Recognition of a TatD-related DNase by a designed nanobody

The starting design was a 113-residue nanobody that sat against a surface of helices and loops on a bacterial TatD-related DNase, using all three complementarity-determining regions (CDRs) and part of its framework. All structures were computed, and each effect came from comparing predicted interfaces, not from measurement.

Target sequence: MPIVLHAVYEAADIVCDLLEKYKVSRAHFHWFKGSDETMKRMMRNGYYISITPDVLHKEKIRKIVSYYPLEYMMVETDGPWEFQEDVITHPRMIREVLKEISSIKNISIDKVAKTIYENTSQFYLKG

Starting nanobody: EVQLVESGGGVVQPGGSLRLSCVASRIPFSKYAMAWYRQTPGNQRDWLATIISNGDTLYADSVKGRFTVSRDNAKNTVYLQMNSLRPEDTALYYCRDQNLGYWGQGTLVTVSS

Folding the sequences together gives this model.
């Protein structure tokens, strides 16, 4: 059963402890702003993260995008909305986030968008 | 089509060293993050190390201090220098591009007494 989480900083490590203890393999972390150590842990476990508009101006978020596999990324705005709803409601902001991911990853914006859409489908529709 | 080809695997004694290579083709290699993973039978592939385009690196705790990832952009090659090898390092080692997500076919490392 997939789990969707709002866990930042030290709370993210506590959540990882619980996910590992109960052998939960499918988790999606909204609003991830944790340490390099927490990012490494999440990468080993194959967890999904959301990239928010913070990528446009926060070096910590840009660093995460540089290291994290694109296949485990999703995109969202600052609200609680799901990706497809965010595309309808906040299309310019979502496009700016995708454009920045495209620049950091050196992958066309169309391919980034397609991959992130497929990631969302893989996570929510498979489970 | 993108290809990643690993080499340098083999049999080595505990405490020994090996250097793995991964040659990439048909990607903008100098702009991509490259990573090494390993897999033992019955387990998921474990992330080991990543090197991003500017040369900065990140390591899993299990290999930090023993393994070094590096890159040669002129040769489209990423390396994994493995020192102080232990029997638990026995695995199939893969390179991966972290941007498009292609995998190599893997190279086997066996650490045996």
């Amino acid at each position: 059963m997939p789990i969707v989480l709002h866990a930042v900083y030290e709370a993210a490590d506590i959540v990882c402890d619980l996910l590992e203890k109960y052998k939960v393999s499918r988790a999606h972390f909204h609003w991830f702003k944790g340490s390099d150590e927490t990012m490494k842990r999440m990468m080993r476990n194959g967890y999904y993260i959301s990239i928010t508009p913070d990528v446009l101006h926060k070096e910590k978020i840009r660093k995460i995008v540089s290291y994290y596999p694109l296949e485990y990324m999703m995109v969202e705005t600052d609200g609680p909305w799901e990706f497809q709803e965010d595309v309808i409601t906040h299309p310019r902001m979502i496009r700016e986030v995708l454009k920045e991911i495209s620049s950091i990853k050196n992958i066309s914006i169309d391919k980034v968008a397609k991959t992130i859409y497929e990631n969302t489908s893989q996570f929510y529709l498979k489970g | 089509e993108v290809q990643l080809v690993e080499s340098g695997g083999g049999v080595v004694q505990p405490g020994g060293s090996l250097r793995l290579s991964c040659v990439a083709s048909r990607i903008p290699f100098s702009k991509y993050a490259m990573a090494w993973y390993r897999q033992t039978p019955g387990n998921q592939r474990d992330w080991l190390a990543t090197i991003i385009s500017n040369g900065d690196t990140l390591y899993a705790d299990s290999v930090k201090g023993r393994f070094t990832v590096s890159r040669d952009n002129a040769k489209n090659t990423v390396y994994l220098q493995m020192n102080s090898l232990r029997p638990e390092d026995t695995a199939l080692y893969y390179c991966r591009d972290q941007n498009l997500g292609y995998w190599g076919q893997g190279t086997l490392v066996t650490v045996s007494s």

Residues are numbered sequentially along each chain, not by an antibody scheme. In the binder's CDR1, Lys31 and Tyr32 lay against target Asn106. In CDR2, Thr50, Ile52 and Leu58 gathered around target Tyr67. In CDR3, Arg96 formed a salt bridge with target Glu71, while Gln98, Asn99 and Leu100 together covered target Lys105, Ile107 and Lys111. Framework Trp47 rested on the target helix carrying Lys40, Met43 and Arg44. This design was the first lead, and each variant was made from and compared with the current lead.

When the binder underwent p.Asn99Thr in CDR3, its complex with the target was predicted to form less readily. Asn99 had hydrogen-bonded to the backbone of target Lys105 and lain against Lys105 and Ile107. With threonine, no reliable binding arrangement emerged. Its shorter, branched side chain may have been unable to replace the amide.

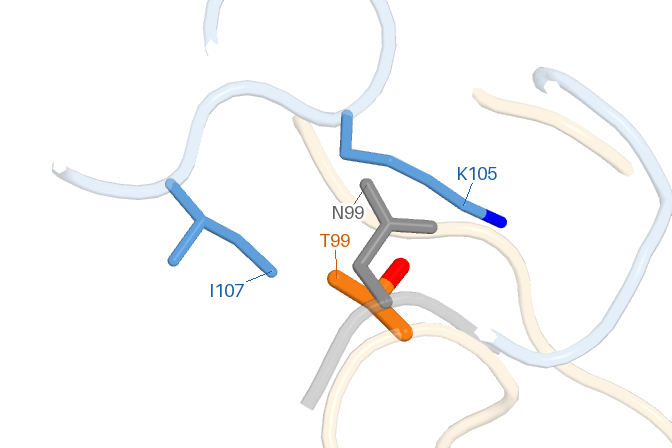
The p.Asn99Thr site, with the old side chain in gray, the new one in orange, and target Lys105 and Ile107 in blue. Here and below, any dashes link polar atoms that lie close in one sampled model; some don't hold up in repeat predictions, and the text doesn't count them.

With p.Leu58Asp in CDR2, predicted binding came out weaker than for the current lead. Leucine had rested against target Lys40 and Tyr67, and the variant could not be placed with confidence. Although aspartate can pair with lysine, this spot probably needed a nonpolar surface.

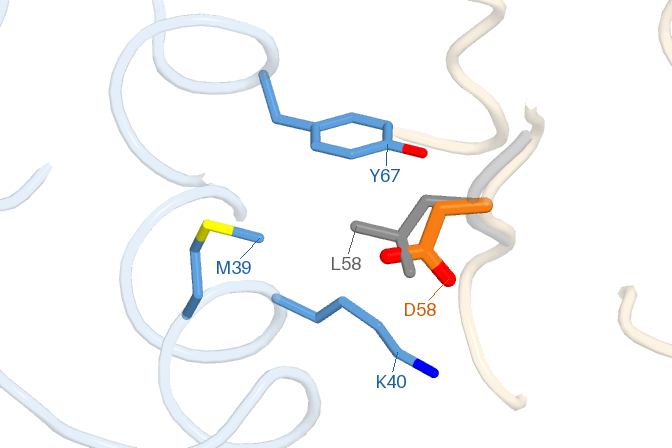
The p.Leu58Asp variant laid onto the earlier pose, beside target Met39, Lys40 and Tyr67.

Judged against the current lead, the p.Asp56Glu variant's modelled hold was neither firmer nor looser. This CDR2 residue only grazed target Tyr67 in either form, so the extra methylene apparently had little to disturb. The lead kept aspartate.

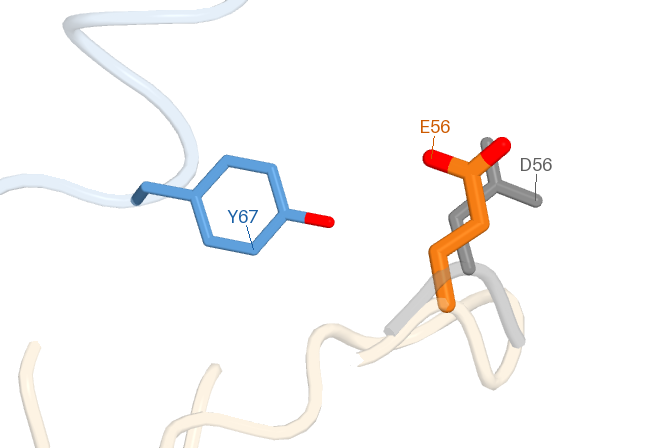
The p.Asp56Glu site with target Tyr67.

At the same position, p.Asp56Ser was a probable impairment in the model. The variant had no dependable placement, which the faint contact between Asp56 and target Tyr67 did not explain. Since glutamate had been tolerated, the negative charge may have mattered.

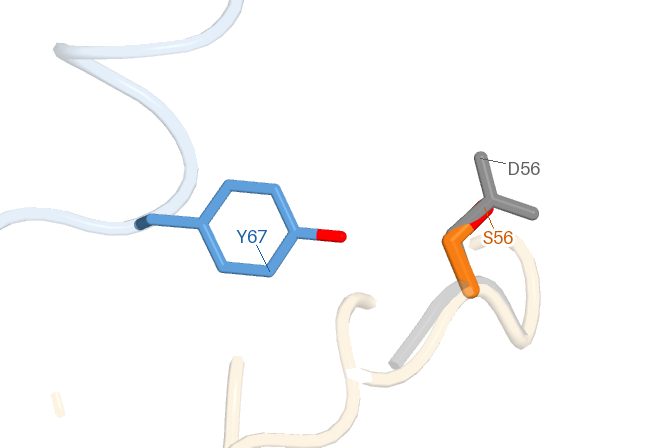
The p.Asp56Ser variant laid onto the earlier pose, near target Tyr67.

Engineered into the current lead, p.Asn99Tyr loosened predicted binding. The amide that had bonded to the backbone of target Lys105 was gone, and the binder's position became uncertain. A large ring was plausibly a poor substitute for a compact polar group.

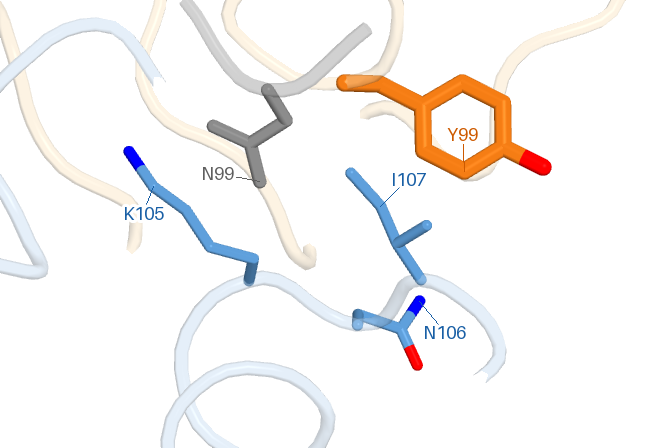
The p.Asn99Tyr variant laid onto the earlier pose, with target Lys105, Asn106 and Ile107.

For p.Asn99Ile, the model indicated impaired binding. Isoleucine might have suited the neighboring target Ile107, but its side chain could not hydrogen-bond to the target backbone, and no convincing complex resulted. Hydrophobic contact alone seemed insufficient here.

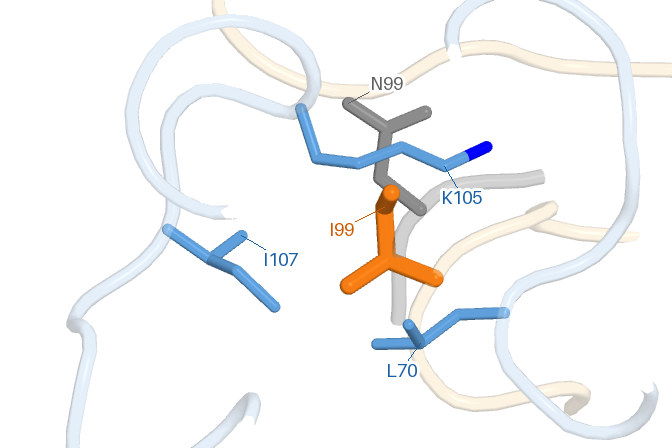
The p.Asn99Ile site with target Leu70, Lys105 and Ile107.

When the binder underwent p.Thr50Met in CDR2, the complex was expected to form less readily. Threonine had sat against target Tyr67, whereas the methionine variant found no well-defined fit. The longer side chain may have crowded the interface.

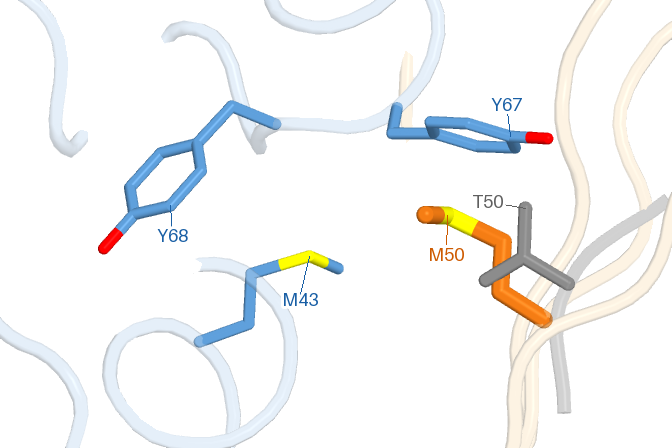
The p.Thr50Met site with target Met43, Tyr67 and Tyr68.

With p.Ala33Ser in CDR1, computed binding came out weaker. Alanine had just brushed target Ser66, and the variant's placement was unreliable. So light a contact offered no clear reason why an added hydroxyl should be costly.

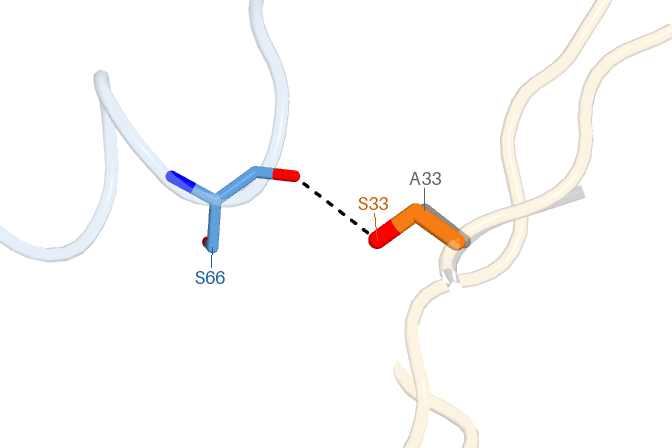
The p.Ala33Ser site with target Ser66.

Judged against the current lead, the p.Ile52Thr variant had a firmer predicted hold, and it became the lead. In CDR2, isoleucine had touched target Ser66 and Tyr67, while threonine kept only Tyr67. Elsewhere, binder Gln98 gained a hydrogen bond to the backbone of target Tyr67, and binder Tyr32 lost its bond to the backbone of target Asn106. The smaller residue may have helped indirectly, by letting the loops settle differently.

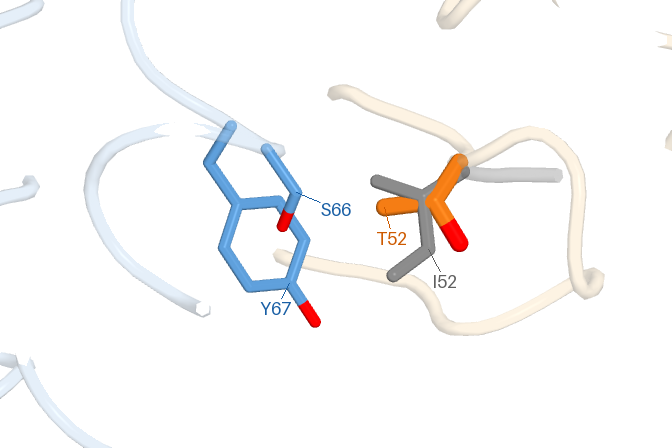
The p.Ile52Thr site with target Ser66 and Tyr67.

The combination of p.Thr52Ile, p.Leu58Val and p.Asn99Asp was a probable improvement in the model, and all three mutations were carried forward. The binder shifted on the target. Its restored Ile52 met target Met43 and Tyr67, and its Val58 kept contact with target Lys40 but left Tyr67. Binder Asp99 gave up asparagine's contact with target Ile107 and hydrogen-bonded to the backbone of Leu70 instead of Lys105. It lay against both of those target residues and formed a salt bridge with Lys105.

In the new position, binder Tyr32 regained its bond to target Asn106, and binder Ala33 and Asp56 reached target Pro69 and Lys40, respectively. Binder Trp47 withdrew from target Lys40 and Met43, as did binder Thr50 from target Tyr67. The salt bridge was an attractive explanation for the gain, but no single mutation could be credited.

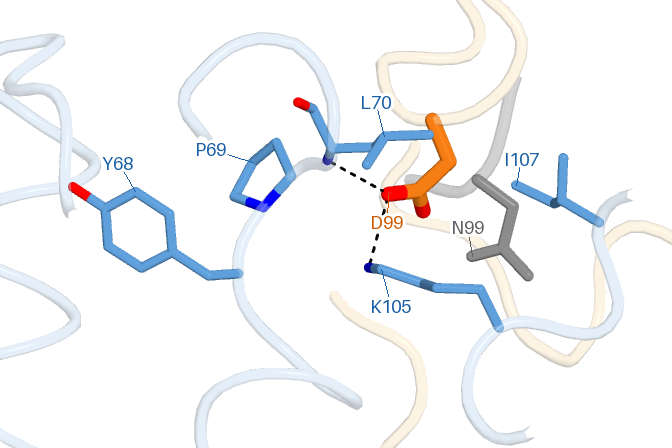
The p.Asn99Asp site with target Tyr68, Pro69, Leu70, Lys105 and Ile107.

Engineered into this lead, p.Ile52Leu greatly loosened predicted binding. Isoleucine had fitted against target Met43 and Tyr67, yet its isomer yielded no trustworthy complex. Shape probably mattered, because isoleucine and threonine both branch at the beta carbon, while leucine branches one carbon farther out.

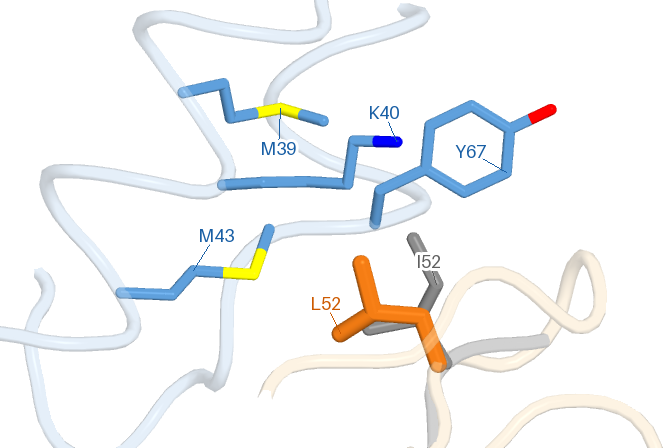
The p.Ile52Leu variant laid onto the earlier pose, with target Met39, Lys40, Met43 and Tyr67.

For p.Ile52Lys, the model indicated severely impaired binding. The fit against target Met43 and Tyr67 gave way to an uncertain arrangement. Lysine also lacked beta branching, and its charge was presumably unwelcome on a largely nonpolar patch near target Lys40.

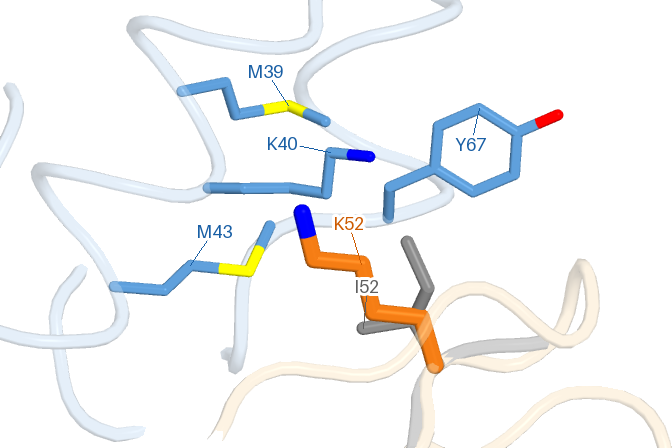
The p.Ile52Lys variant laid onto the earlier pose, with target Met39, Lys40, Met43 and Tyr67.

When the binder underwent p.Thr50Ser, the complex was predicted to form more readily, and this design became the lead. Since the shift, Thr50 had made no consistent contact with the target, and serine only skimmed target Met43. These contacts did not account for the gain, although the earlier methionine result also suggested a preference for small side chains.

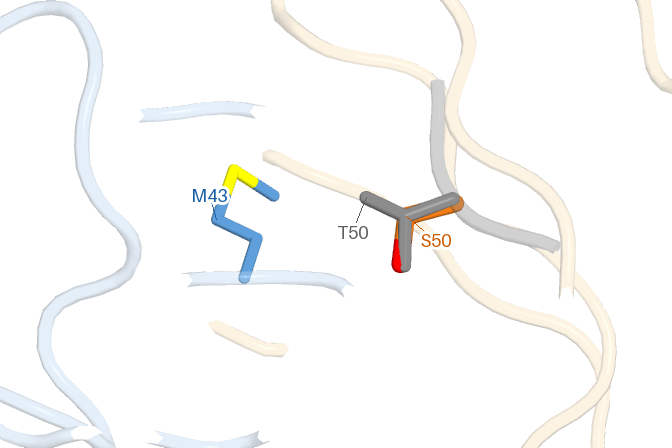
The p.Thr50Ser site with target Met43.

With p.Tyr32Leu in CDR1, modelled binding came out weaker than for the current lead. Leucine stayed against target Ile107 but lost tyrosine's hydrogen bond to the backbone of target Asn106. New contacts, of binder Pro28 with target Asn106 and binder Leu100 with target Lys111, apparently did not compensate.

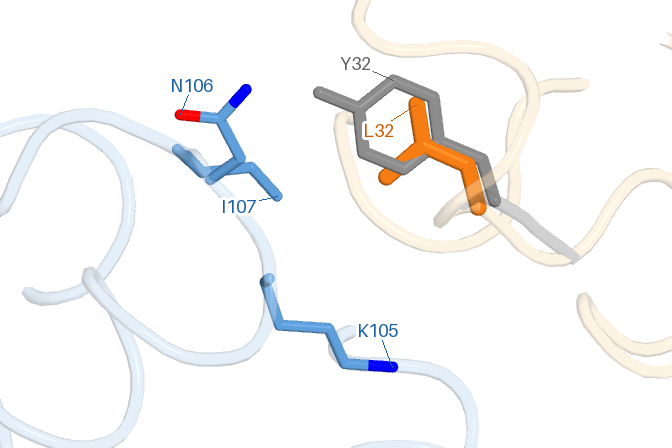
The p.Tyr32Leu site with target Lys105, Asn106 and Ile107.

Judged against the current lead, a new p.Asp56Glu variant had a looser predicted hold. Asp56 now lay against target Lys40 and Tyr67 and hydrogen-bonded to Tyr67, near the like charge of target Asp36. Glutamate kept the bond and the unfavorable neighbor but lost the close packing, and binder Ala33 parted from target Pro69. A mutation that had been neutral in the starting design thus became costly, probably because the position was now more closely engaged.

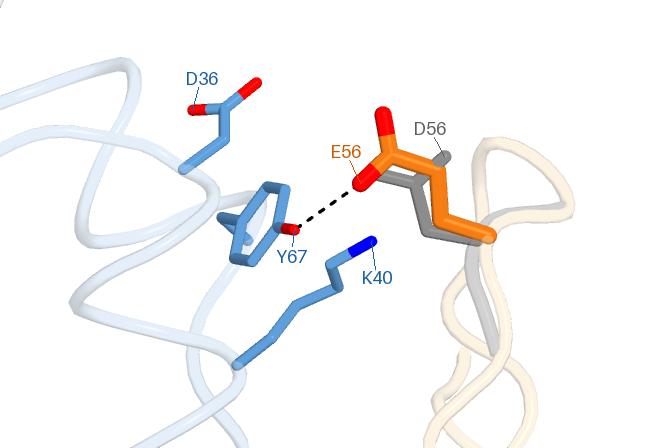
The p.Asp56Glu site with target Asp36, Lys40 and Tyr67.

The p.Tyr32His mutation was a probable improvement in predicted binding and was carried forward. Histidine preserved the contact with target Ile107 and hydrogen-bonded to the backbone of target Lys105 instead of Asn106. Binder Pro28 also reached target Asn106, but it had done so in the leucine variant too. The likelier advantage was a compact ring able both to pack and to bond to the backbone.

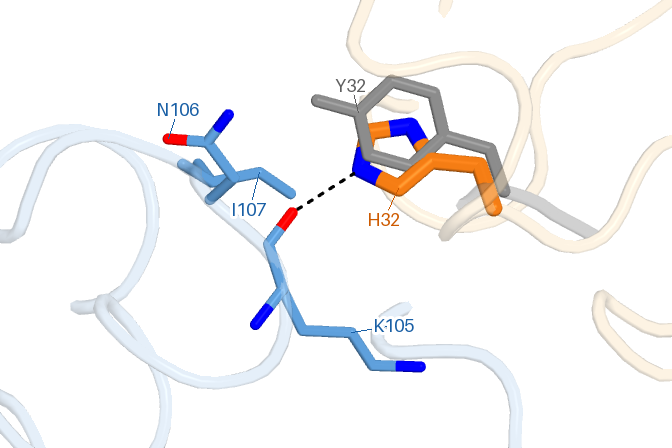
The p.Tyr32His site with target Lys105, Asn106 and Ile107.

Engineered into the current lead, p.Asp56Asn loosened computed binding. The neutral amide removed the like-charge pairing with target Asp36 and touched target Lys40, but it neither bonded to nor rested on target Tyr67. Binder Ser53 gained a hydrogen bond to the backbone of target Ser66, and binder Asn54 met target Tyr67. Aspartate's own grip on that tyrosine seemed worth more than these gains.

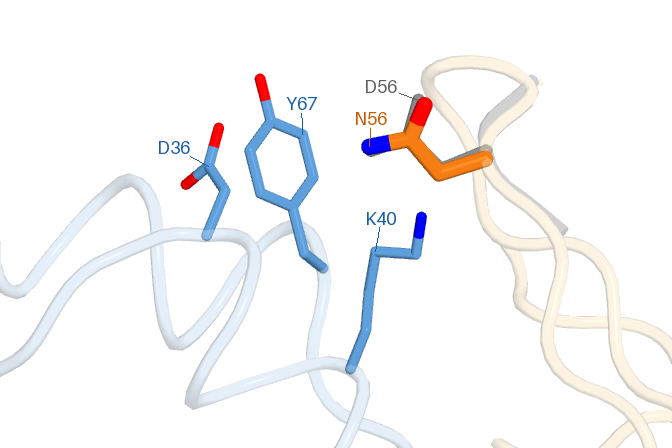
The p.Asp56Asn site with target Asp36, Lys40 and Tyr67.

For p.Asp99Val, the model indicated greatly impaired binding. Valine's side chain could supply neither the hydrogen bond to the backbone of target Leu70 nor the salt bridge with target Lys105, and the binder could no longer be placed reliably. Those polar interactions probably anchored CDR3.

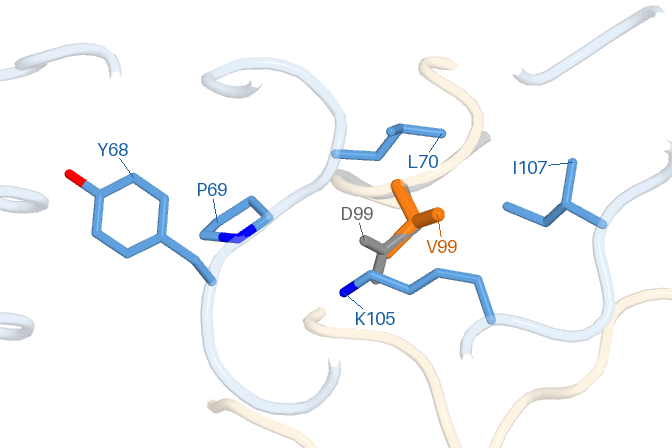
The p.Asp99Val variant laid onto the earlier pose, with target Tyr68, Pro69, Leu70, Lys105 and Ile107.

When the binder underwent p.Tyr59Lys in CDR2, the complex was predicted to form about as readily as before. Both side chains made only glancing contact with target Arg44, which suggested a peripheral position. The mutation was not kept.

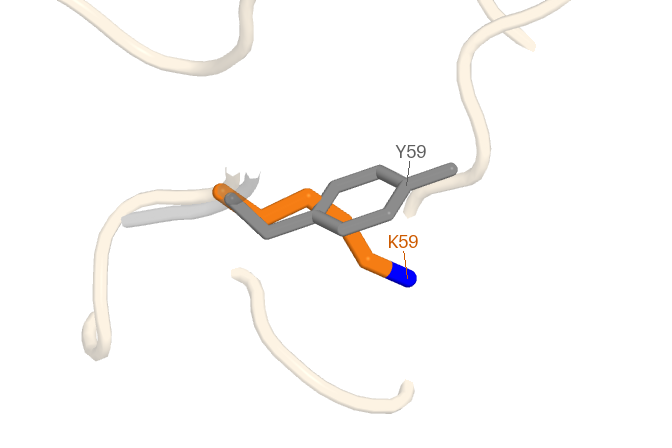
A close view of the binder's p.Tyr59Lys site.

The best design overall carried p.Tyr32His, p.Thr50Ser, p.Leu58Val and p.Asn99Asp, with position 52 back at isoleucine. Its predicted binding was far better than that of the starting design, and its interface was modelled with confidence.

Final nanobody: EVQLVESGGGVVQPGGSLRLSCVASRIPFSKHAMAWYRQTPGNQRDWLASIISNGDTVYADSVKGRFTVSRDNAKNTVYLQMNSLRPEDTALYYCRDQDLGYWGQGTLVTVSS

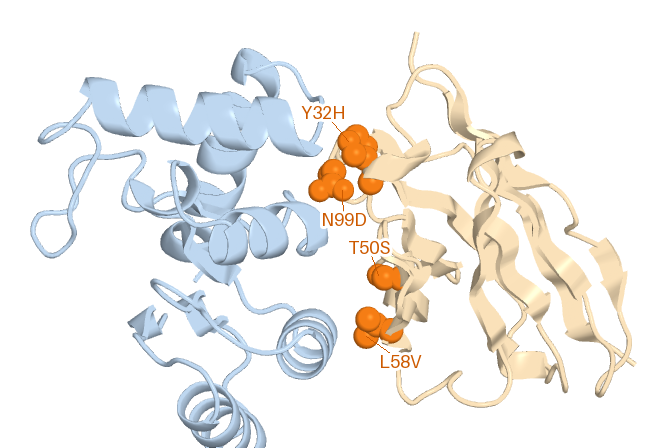
The whole final complex, with the target in pale blue, the binder in pale orange, and side chains that differ from the start as orange spheres.

The predictions favored a binder that met the target's Leu70 and Lys105 region with well-fitted polar groups. Binder position 99 suited a short, hydrogen-bonding side chain, finally an aspartate that linked those target residues. Position 32 suited a ring that could bond to the target backbone while resting on Ile107, with histidine preferred over tyrosine. Around them, binder Arg96 and Gln98 engaged target Glu71, and binder Leu100 covered target Ile107 and Lys111, although these positions were never varied.

Around target Met43 and Tyr67, the predictions favored compact binder residues: beta-branched isoleucine at 52 in the final arrangement, serine at 50, and aspartate at 56 despite the nearby target Asp36. Nonpolar valine at 58, never tested alone, lay along the target's Lys40 helix, and alanine at 33 met target Pro69. The choices to avoid, on these predictions, were hydrophobic, bulky or beta-branched residues at 99, leucine at 32, serine at 33, methionine at 50, leucine or lysine at 52, aspartate at 58, and a longer or uncharged side chain at 56.